Q: Which surface of the target, a DUF3168 domain-containing protein from Pseudomonadota, does this 64-residue minibinder cover?

Target: MTAIGWELQQAVIEALQGDSEIMAIANGIYDFVPETAAMPYVRAAVVSSRPWSAKTFDGREDVVRLDIWSESLSRQTVLTLMDLARTRLTSAALSMTGATVVLVNFEFGEIIAEPDGEALHGVMRFRVLAQ

Starting binder: GRISIRIYDNKIEFEDKNGEVWTIEEDGDSISKESILEFLEKIAKQNPDMKDDAEEMLKLLLSQ

In silico complex, binder last:
């Protein structure tokens, strides 16, 4: 992972942690989920990073993935956290020292019901242009 | 199998335990929680093969 990719990953975690509505619901926002993590929680990672250039732009495109885990007893929590996280990350909340975030595009969200019905797993993917 | 719903800016896809997919495309700028729930209700009413799986996802997403 590049230094910009690492900084972006930390900026995403800090932006989510800084949202009082998210933190009223989530028990933690993590890059590495501890074994003792209590649901609901969010894992955030930069999962790819590549150079991106055009005639008017020279920088990087990073892909950010969120994994949201919620117990079945907290049934609307996954939808609410996904909506809050999308709003937070697309509203210019990301700040880095080593680069400027130019654009954050929400690509998709997905909700997966685990076979035993004990948890819902939300996945979100964003594309971030930085220079 | 697993059941899942995938949400884009302009469409929603539901996949049942058998891997069958039902898609609805929206003209709006964003997909809301209410739109997701309405979509699952529509599947449960209109698609007998997916009804049980759509109702299961609804139950998991709604408060009891």
């Amino acid at each position: 992972m590049t230094a910009i990719g690492w900084e972006l990953q930390q900026a995403v975690i800090e932006a989510l942690q800084g949202d009082s509505e998210i933190m009223a619901i989530a028990n933690g926002i993590y890059d590495f989920v501890p074994e003792t993590a209590a649901m609901p929680y969010v894992r955030a990672a930069v999962v790819s990073s590549r150079p991106w250039s055009a005639k008017t732009f020279d920088g990087r495109e990073d892909v950010v993935r969120l994994d949201i885990w919620s117990e079945s007893l907290s049934r609307q929590t996954v939808l609410t956290l996904m909506d809050l996280a999308r709003t937070r990350l697309t509203s210019a909340a990301l700040s880095m020292t080593g680069a400027t975030v130019v654009l954050v595009n929400f690509e998709f969200g997905e909700i997966i019901a685990e076979p035993d019905g004990e948890a819902l797993h939300g996945v979100m993917r964003f594309r971030v242009l930085a220079q | 199998g697993r059941i899942s719903i995938r949400i884009y800016d302009n469409k929603i896809e539901f996949e049942d335990k058998n891997g069958e997919v039902w898609t609805i495309e929206e003209d709006g700028d964003s997909i809301s929680k209410e739109s997701i729930l309405e979509f699952l209700e529509k599947i449960a009413k209109q698609n007998p093969d997916m009804k049980d799986d759509a109702e299961e996802m609804l139950k998991l997403l709604l408060s009891q």

A: It covers an exposed strand edge around F108 to A113, the neighboring helix bearing L79 and R86, and the loop leading into that helix. The binder's first strand pairs with the edge through backbone hydrogen bonds. All structures and outcomes here are a model's predictions, plausible but untested by experiment.

Q: In the binder's first helix, K33 rests against target L79. What does K33S do?

A: It is level by the score and is not kept. Serine still meets L79 and adds a hydrogen bond to target D83, while binder I5 loses contact with target I111. The long lysine seems dispensable.

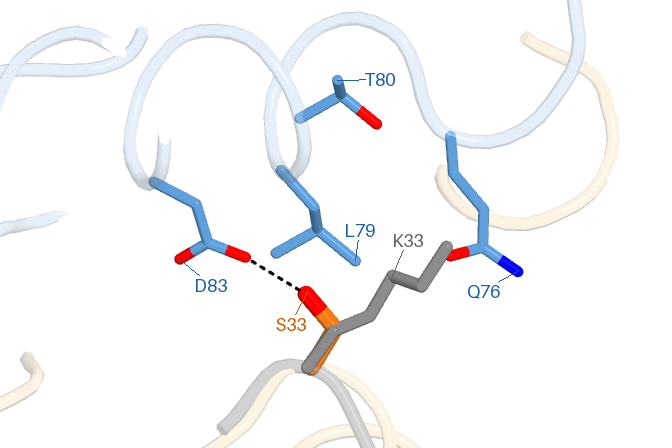
K33S beside target Q76, L79, T80 and D83, with the old side chain gray, the new one orange and target residues blue. These views use one predicted model apiece and draw its polar contacts as dashes; the text follows the consensus of the predictions, so the two can differ.

Q: Near the binder's tail, S63 grazes target R75 and Q76. What about S63G?

A: It is predicted to improve binding and becomes the running best. Glycine skims target L73 to R75, and binder L60 gains a backbone hydrogen bond with L73, though binder L61 leaves I111. Glycine's flexibility may let the helix end settle against this loop.

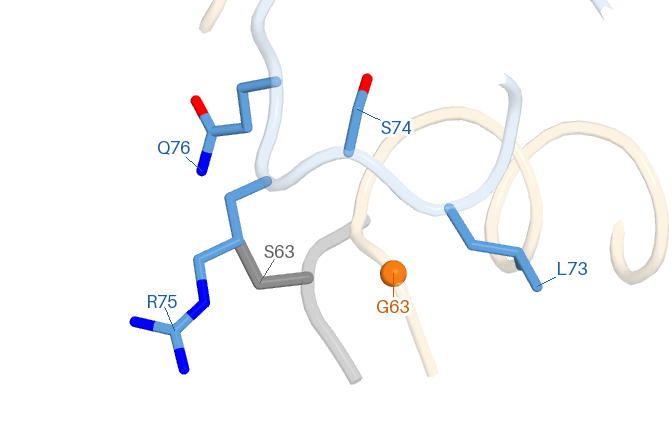
S63G with target L73, S74, R75 and Q76.

Q: L61, in the second helix, touches target L79 and bonds to the backbone of Q76. How does L61Y fare?

A: It is a much poorer predicted binder. The binder moves, and tyrosine loses both contacts, only brushing target I111. The ring is probably too bulky for leucine's place.

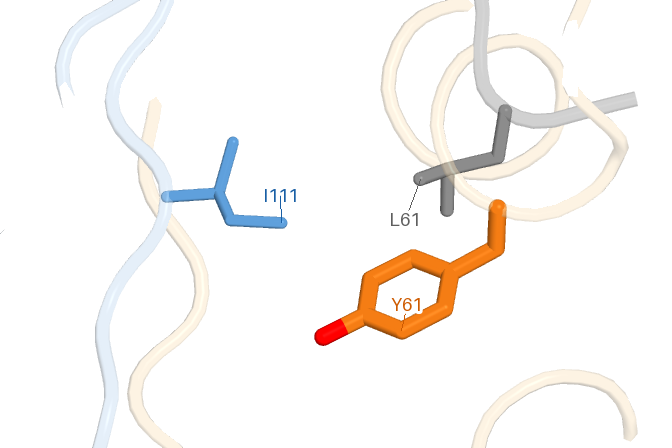
L61Y in overlay, with target I111.

Q: And G63K, replacing the glycine that skims target L73 to R75?

A: That is computed to be strongly unfavorable. Lysine lies against R75, and the bond between binder L60 and target L73 disappears. Lost flexibility and neighboring positive charges could both contribute.

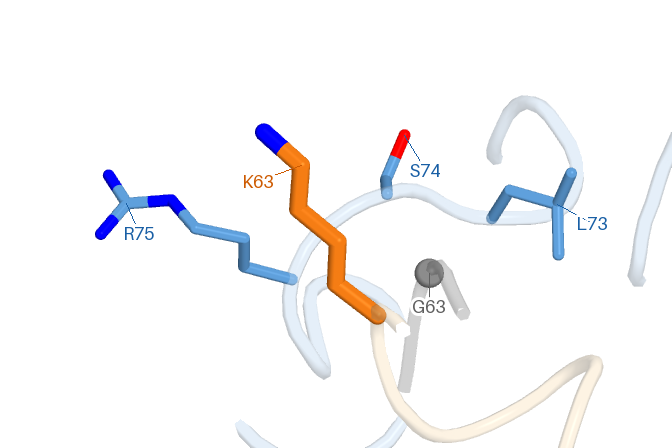
G63K with target L73, S74 and R75.

Q: Binder Y8 leans on target F108, while L60 bonds to L73 and touches L120. What follows from Y8R with L60K?

A: The variant is far inferior by the score, and the model cannot place it reliably. Both changes put charge at hydrophobic contacts, but their effects cannot be separated here.

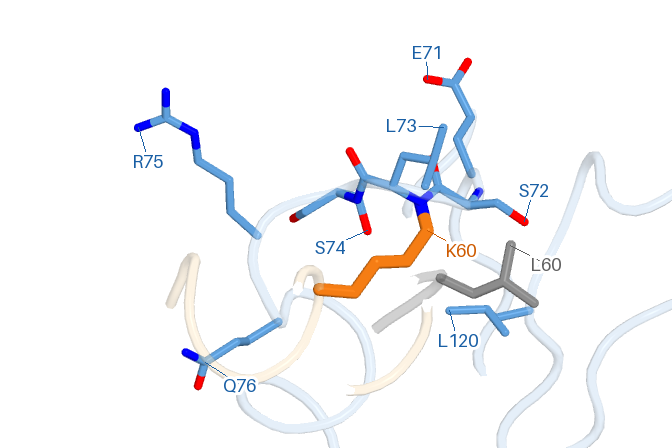
L60K in overlay, with target residues including S72, L73 and L120.

Q: Binder I5 pairs with and touches target I111, I31 lightly meets D83 and R86, and K59 grazes L73. What of I5V, I31L and K59R together?

A: They make a better predicted binder, the new running best. V5 keeps the backbone bond without the side-chain contact, L31 nestles against target R86 and F106, and R59 lies along L73. Fuller packing at 31 and 59 may explain the gain, though no single change can be credited.

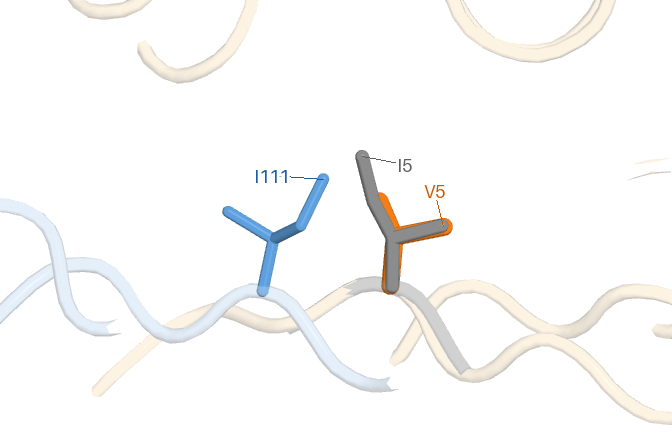
I5V with target I111.

Q: Binder I3 pairs with the backbone of target A113, and D29 now forms a salt bridge with R86. What happens with I3N and D29Y?

A: They are predicted to impair binding severely. Neither new residue holds on to the target, the binder sits differently, and its I36 and L37 leave target L79. Asparagine favors strands less than isoleucine does, which might loosen the pairing.

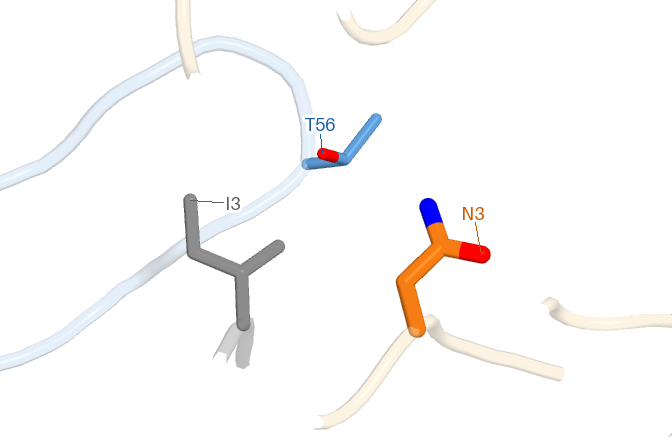
I3N in overlay, with target T56.

Q: What about D29N alone, at that same bridge to R86?

A: Predicted binding is essentially unchanged, so D29 stays. Asparagine gives up the bridge and only brushes target R86 and F106. The bridge therefore looks optional, and its loss alone is unlikely to explain the previous result.

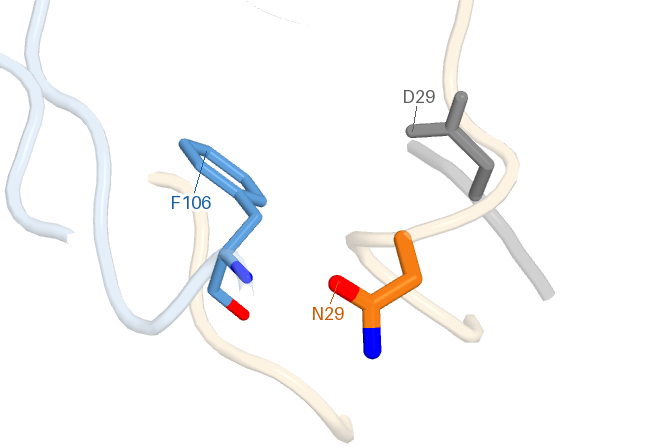
D29N in overlay, with target F106.

Q: How does L60D do, where binder leucine meets target L73 and L120?

A: It is computed to be highly unfavorable, with no dependable bound arrangement. This single change suggests that the hydrophobic spot by L120 cannot accommodate a charge, which would fit the earlier L60K variant too.

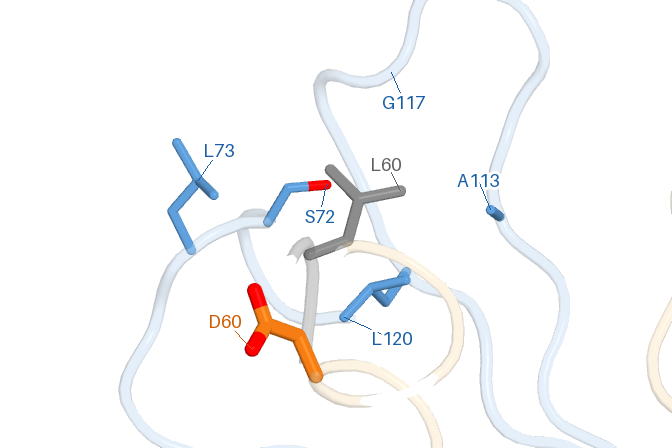
L60D in overlay, with target S72, L73, A113, G117 and L120.

Q: Binder I24, in the third strand, has no lasting contact with the target, and K33 touches L79. What do I24A and K33P give?

A: The pair is superior by the score and becomes the running best. A24 stays off the interface, while P33 fits against target L79 and D83, although binder D29 now sits near the like-charged D83. Proline may steady the start of its helix, but alanine could also act through the fold.

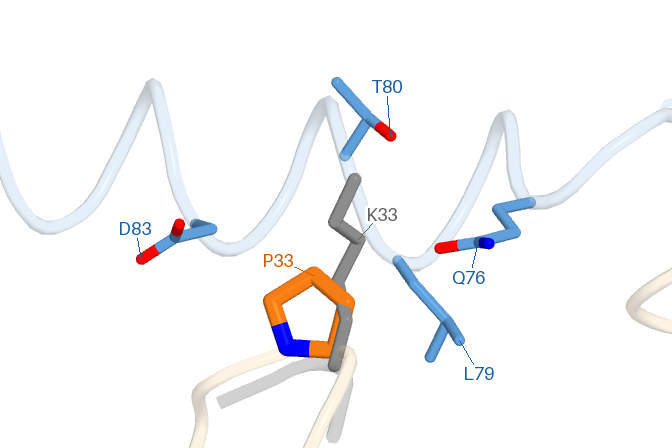
K33P with target Q76, L79, T80 and D83.

Q: Binder V21 is off the interface, and L62 rests on target Q76. What about V21T with L62Q?

A: The variant ties by the score and is set aside. T21 remains away from the target, Q62 just reaches R75 and Q76, and binder L37 picks up contact with Q76. Position 62 seems to tolerate a polar side chain.

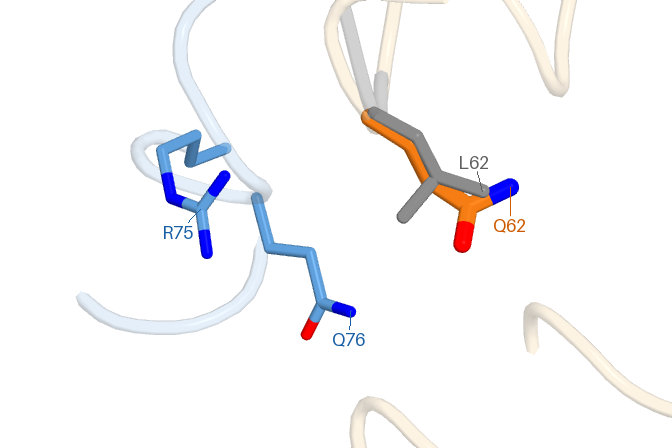
L62Q with target R75 and Q76.

Q: Binder S4 lies against target E110 and I112, and L31 against M82, R86 and F106. How do S4Y and L31Y fare?

A: They are computed to be about neutral and are not adopted. Both tyrosines keep those partners, and Y31 adds a hydrogen bond to R86 involving backbone. There is apparently room for rings, but no net reward.

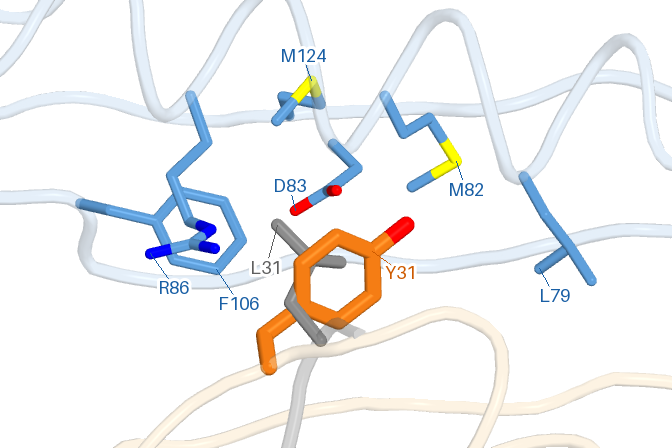
L31Y with target residues including M82, R86 and F106.

Q: Binder I7 sits over target G109 and pairs with its backbone. What does I7L do?

A: It is an equivalent predicted binder, so isoleucine remains. Leucine preserves both interactions, suggesting that either hydrophobic shape will serve.

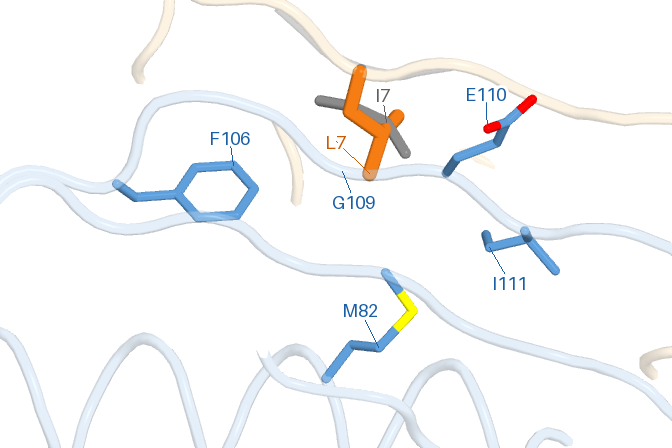
I7L with target M82, F106, G109, E110 and I111.

Q: Binder P33 touches target L79 and D83, and L61 meets Q76 and L79. What comes of P33S with L61W?

A: The variant is greatly inferior by the score. Tryptophan reaches target R75, L79 and I111 but loses the Q76 backbone bond, and S33 makes only glancing contacts. Binder I7, L31 and I36 all lose packing. As with tyrosine, bulk at 61 may pry the surfaces apart, though removing proline could also matter.

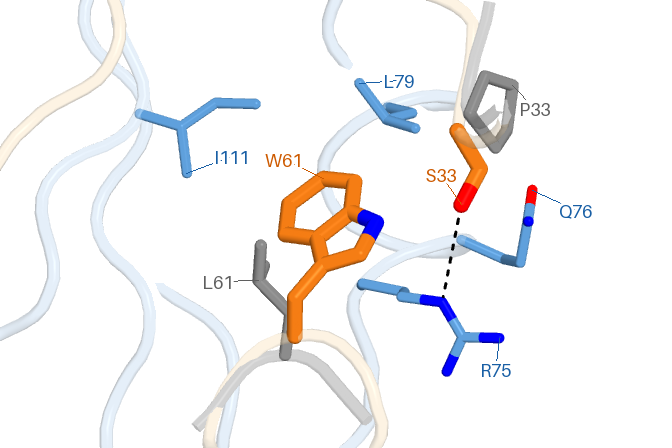
L61W and P33S in overlay, with target R75, Q76, L79 and I111.

Q: Binder R6 touches target F108 and forms a salt bridge with E110, I7 pairs with G109, and L60 meets S72, L73 and L120. What about R6K, I7Q and L60N?

A: Together they are predicted to impair binding sharply, leaving the binder's placement uncertain. Lysine keeps the charge, but two hydrophobic residues turn polar. Losing L60 is a plausible cause given the earlier variants, although it is not isolated here.

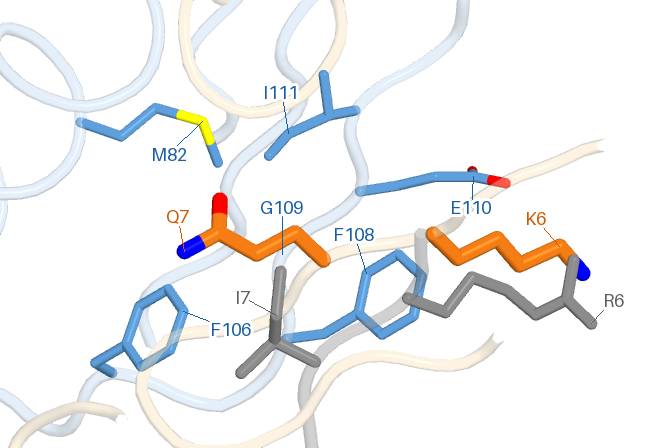
I7Q and R6K in overlay, with target F108, G109, E110 and I111.

Q: With binder P33 on L79 and D83, L61 at Q76 and L79, and G63 beside the target loop, what do P33Q, L61W and G63Y do?

A: They yield a far poorer predicted binder. Tryptophan turns toward target V78, I111, L120 and H121, again without the Q76 bond. Y63 hydrogen-bonds to R75, and Q33 only grazes Q76 and L79. Binder I7, L31 and L37 lose packing, so the new contacts seem to come at the expense of the wider fit.

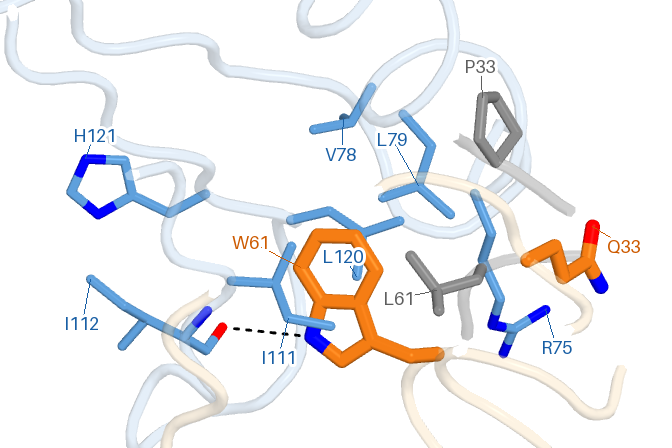
L61W and P33Q with target residues including V78, L79, I111 and L120.

Q: Binder L60 and L61 bond to the backbones of target L73 and Q76 and touch L120 and L79. How do L60P and L61M fare?

A: They are computed to be very unfavorable. Yet both keep their contacts, and methionine adds target I111, so these do not explain the drop. Proline may strain the helix, since its neighbors R59 and L62 lose their packing against target L73 and Q76.

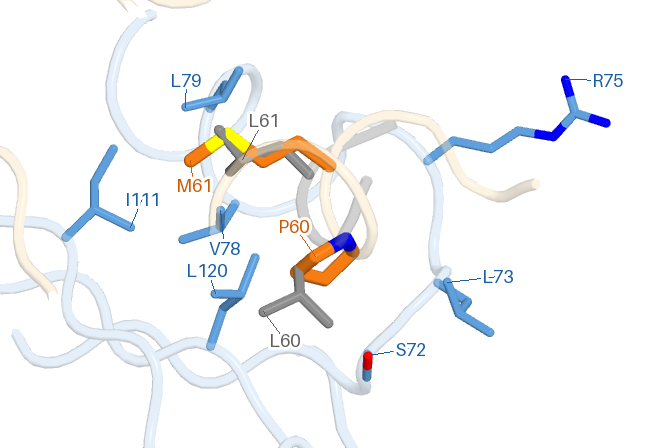
L61M and L60P with target residues including L73, L79, I111 and L120.

Q: Which design is best overall?

A: The one carrying I5V, I24A, I31L, K33P, K59R and S63G. It is a far better predicted binder than the start, and its interface is modelled with confidence.

Final binder: GRISVRIYDNKIEFEDKNGEVWTAEEDGDSLSPESILEFLEKIAKQNPDMKDDAEEMLRLLLGQ

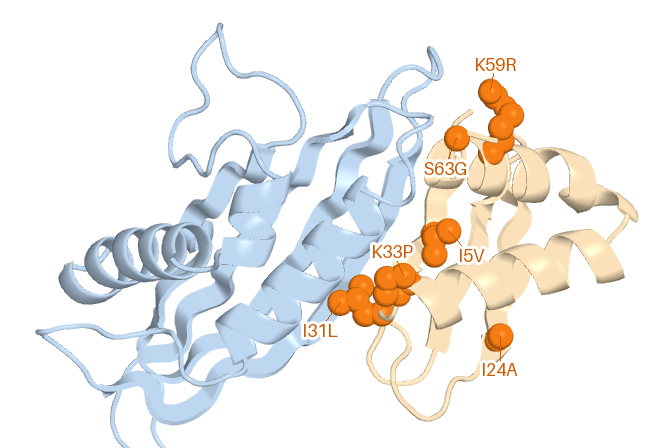
The whole final complex, with the target pale blue, the binder pale orange and side chains that differ from the start as orange spheres.

Q: What does this target want from a binder?

A: The predictions favor a strand whose positions 3, 5 and 7 pair with target A113, I111 and G109 and carry aliphatic side chains. Binder R6 and Y8 cover target E110 and F108, though neither is changed alone. Against the target's helix, they favor leucine or tyrosine at 31 by M82, R86 and F106, with P33, I36 and L37 around L79. The salt bridge from position 29 appears optional.

At the target's loop, the favored arrangement is R59 along L73, leucines at 60 and 61 making backbone bonds to L73 and Q76, and glycine at 63. The predictions argue against charged or polar residues at 60, and possibly proline there, against aromatic rings at 61, and against large side chains at 63.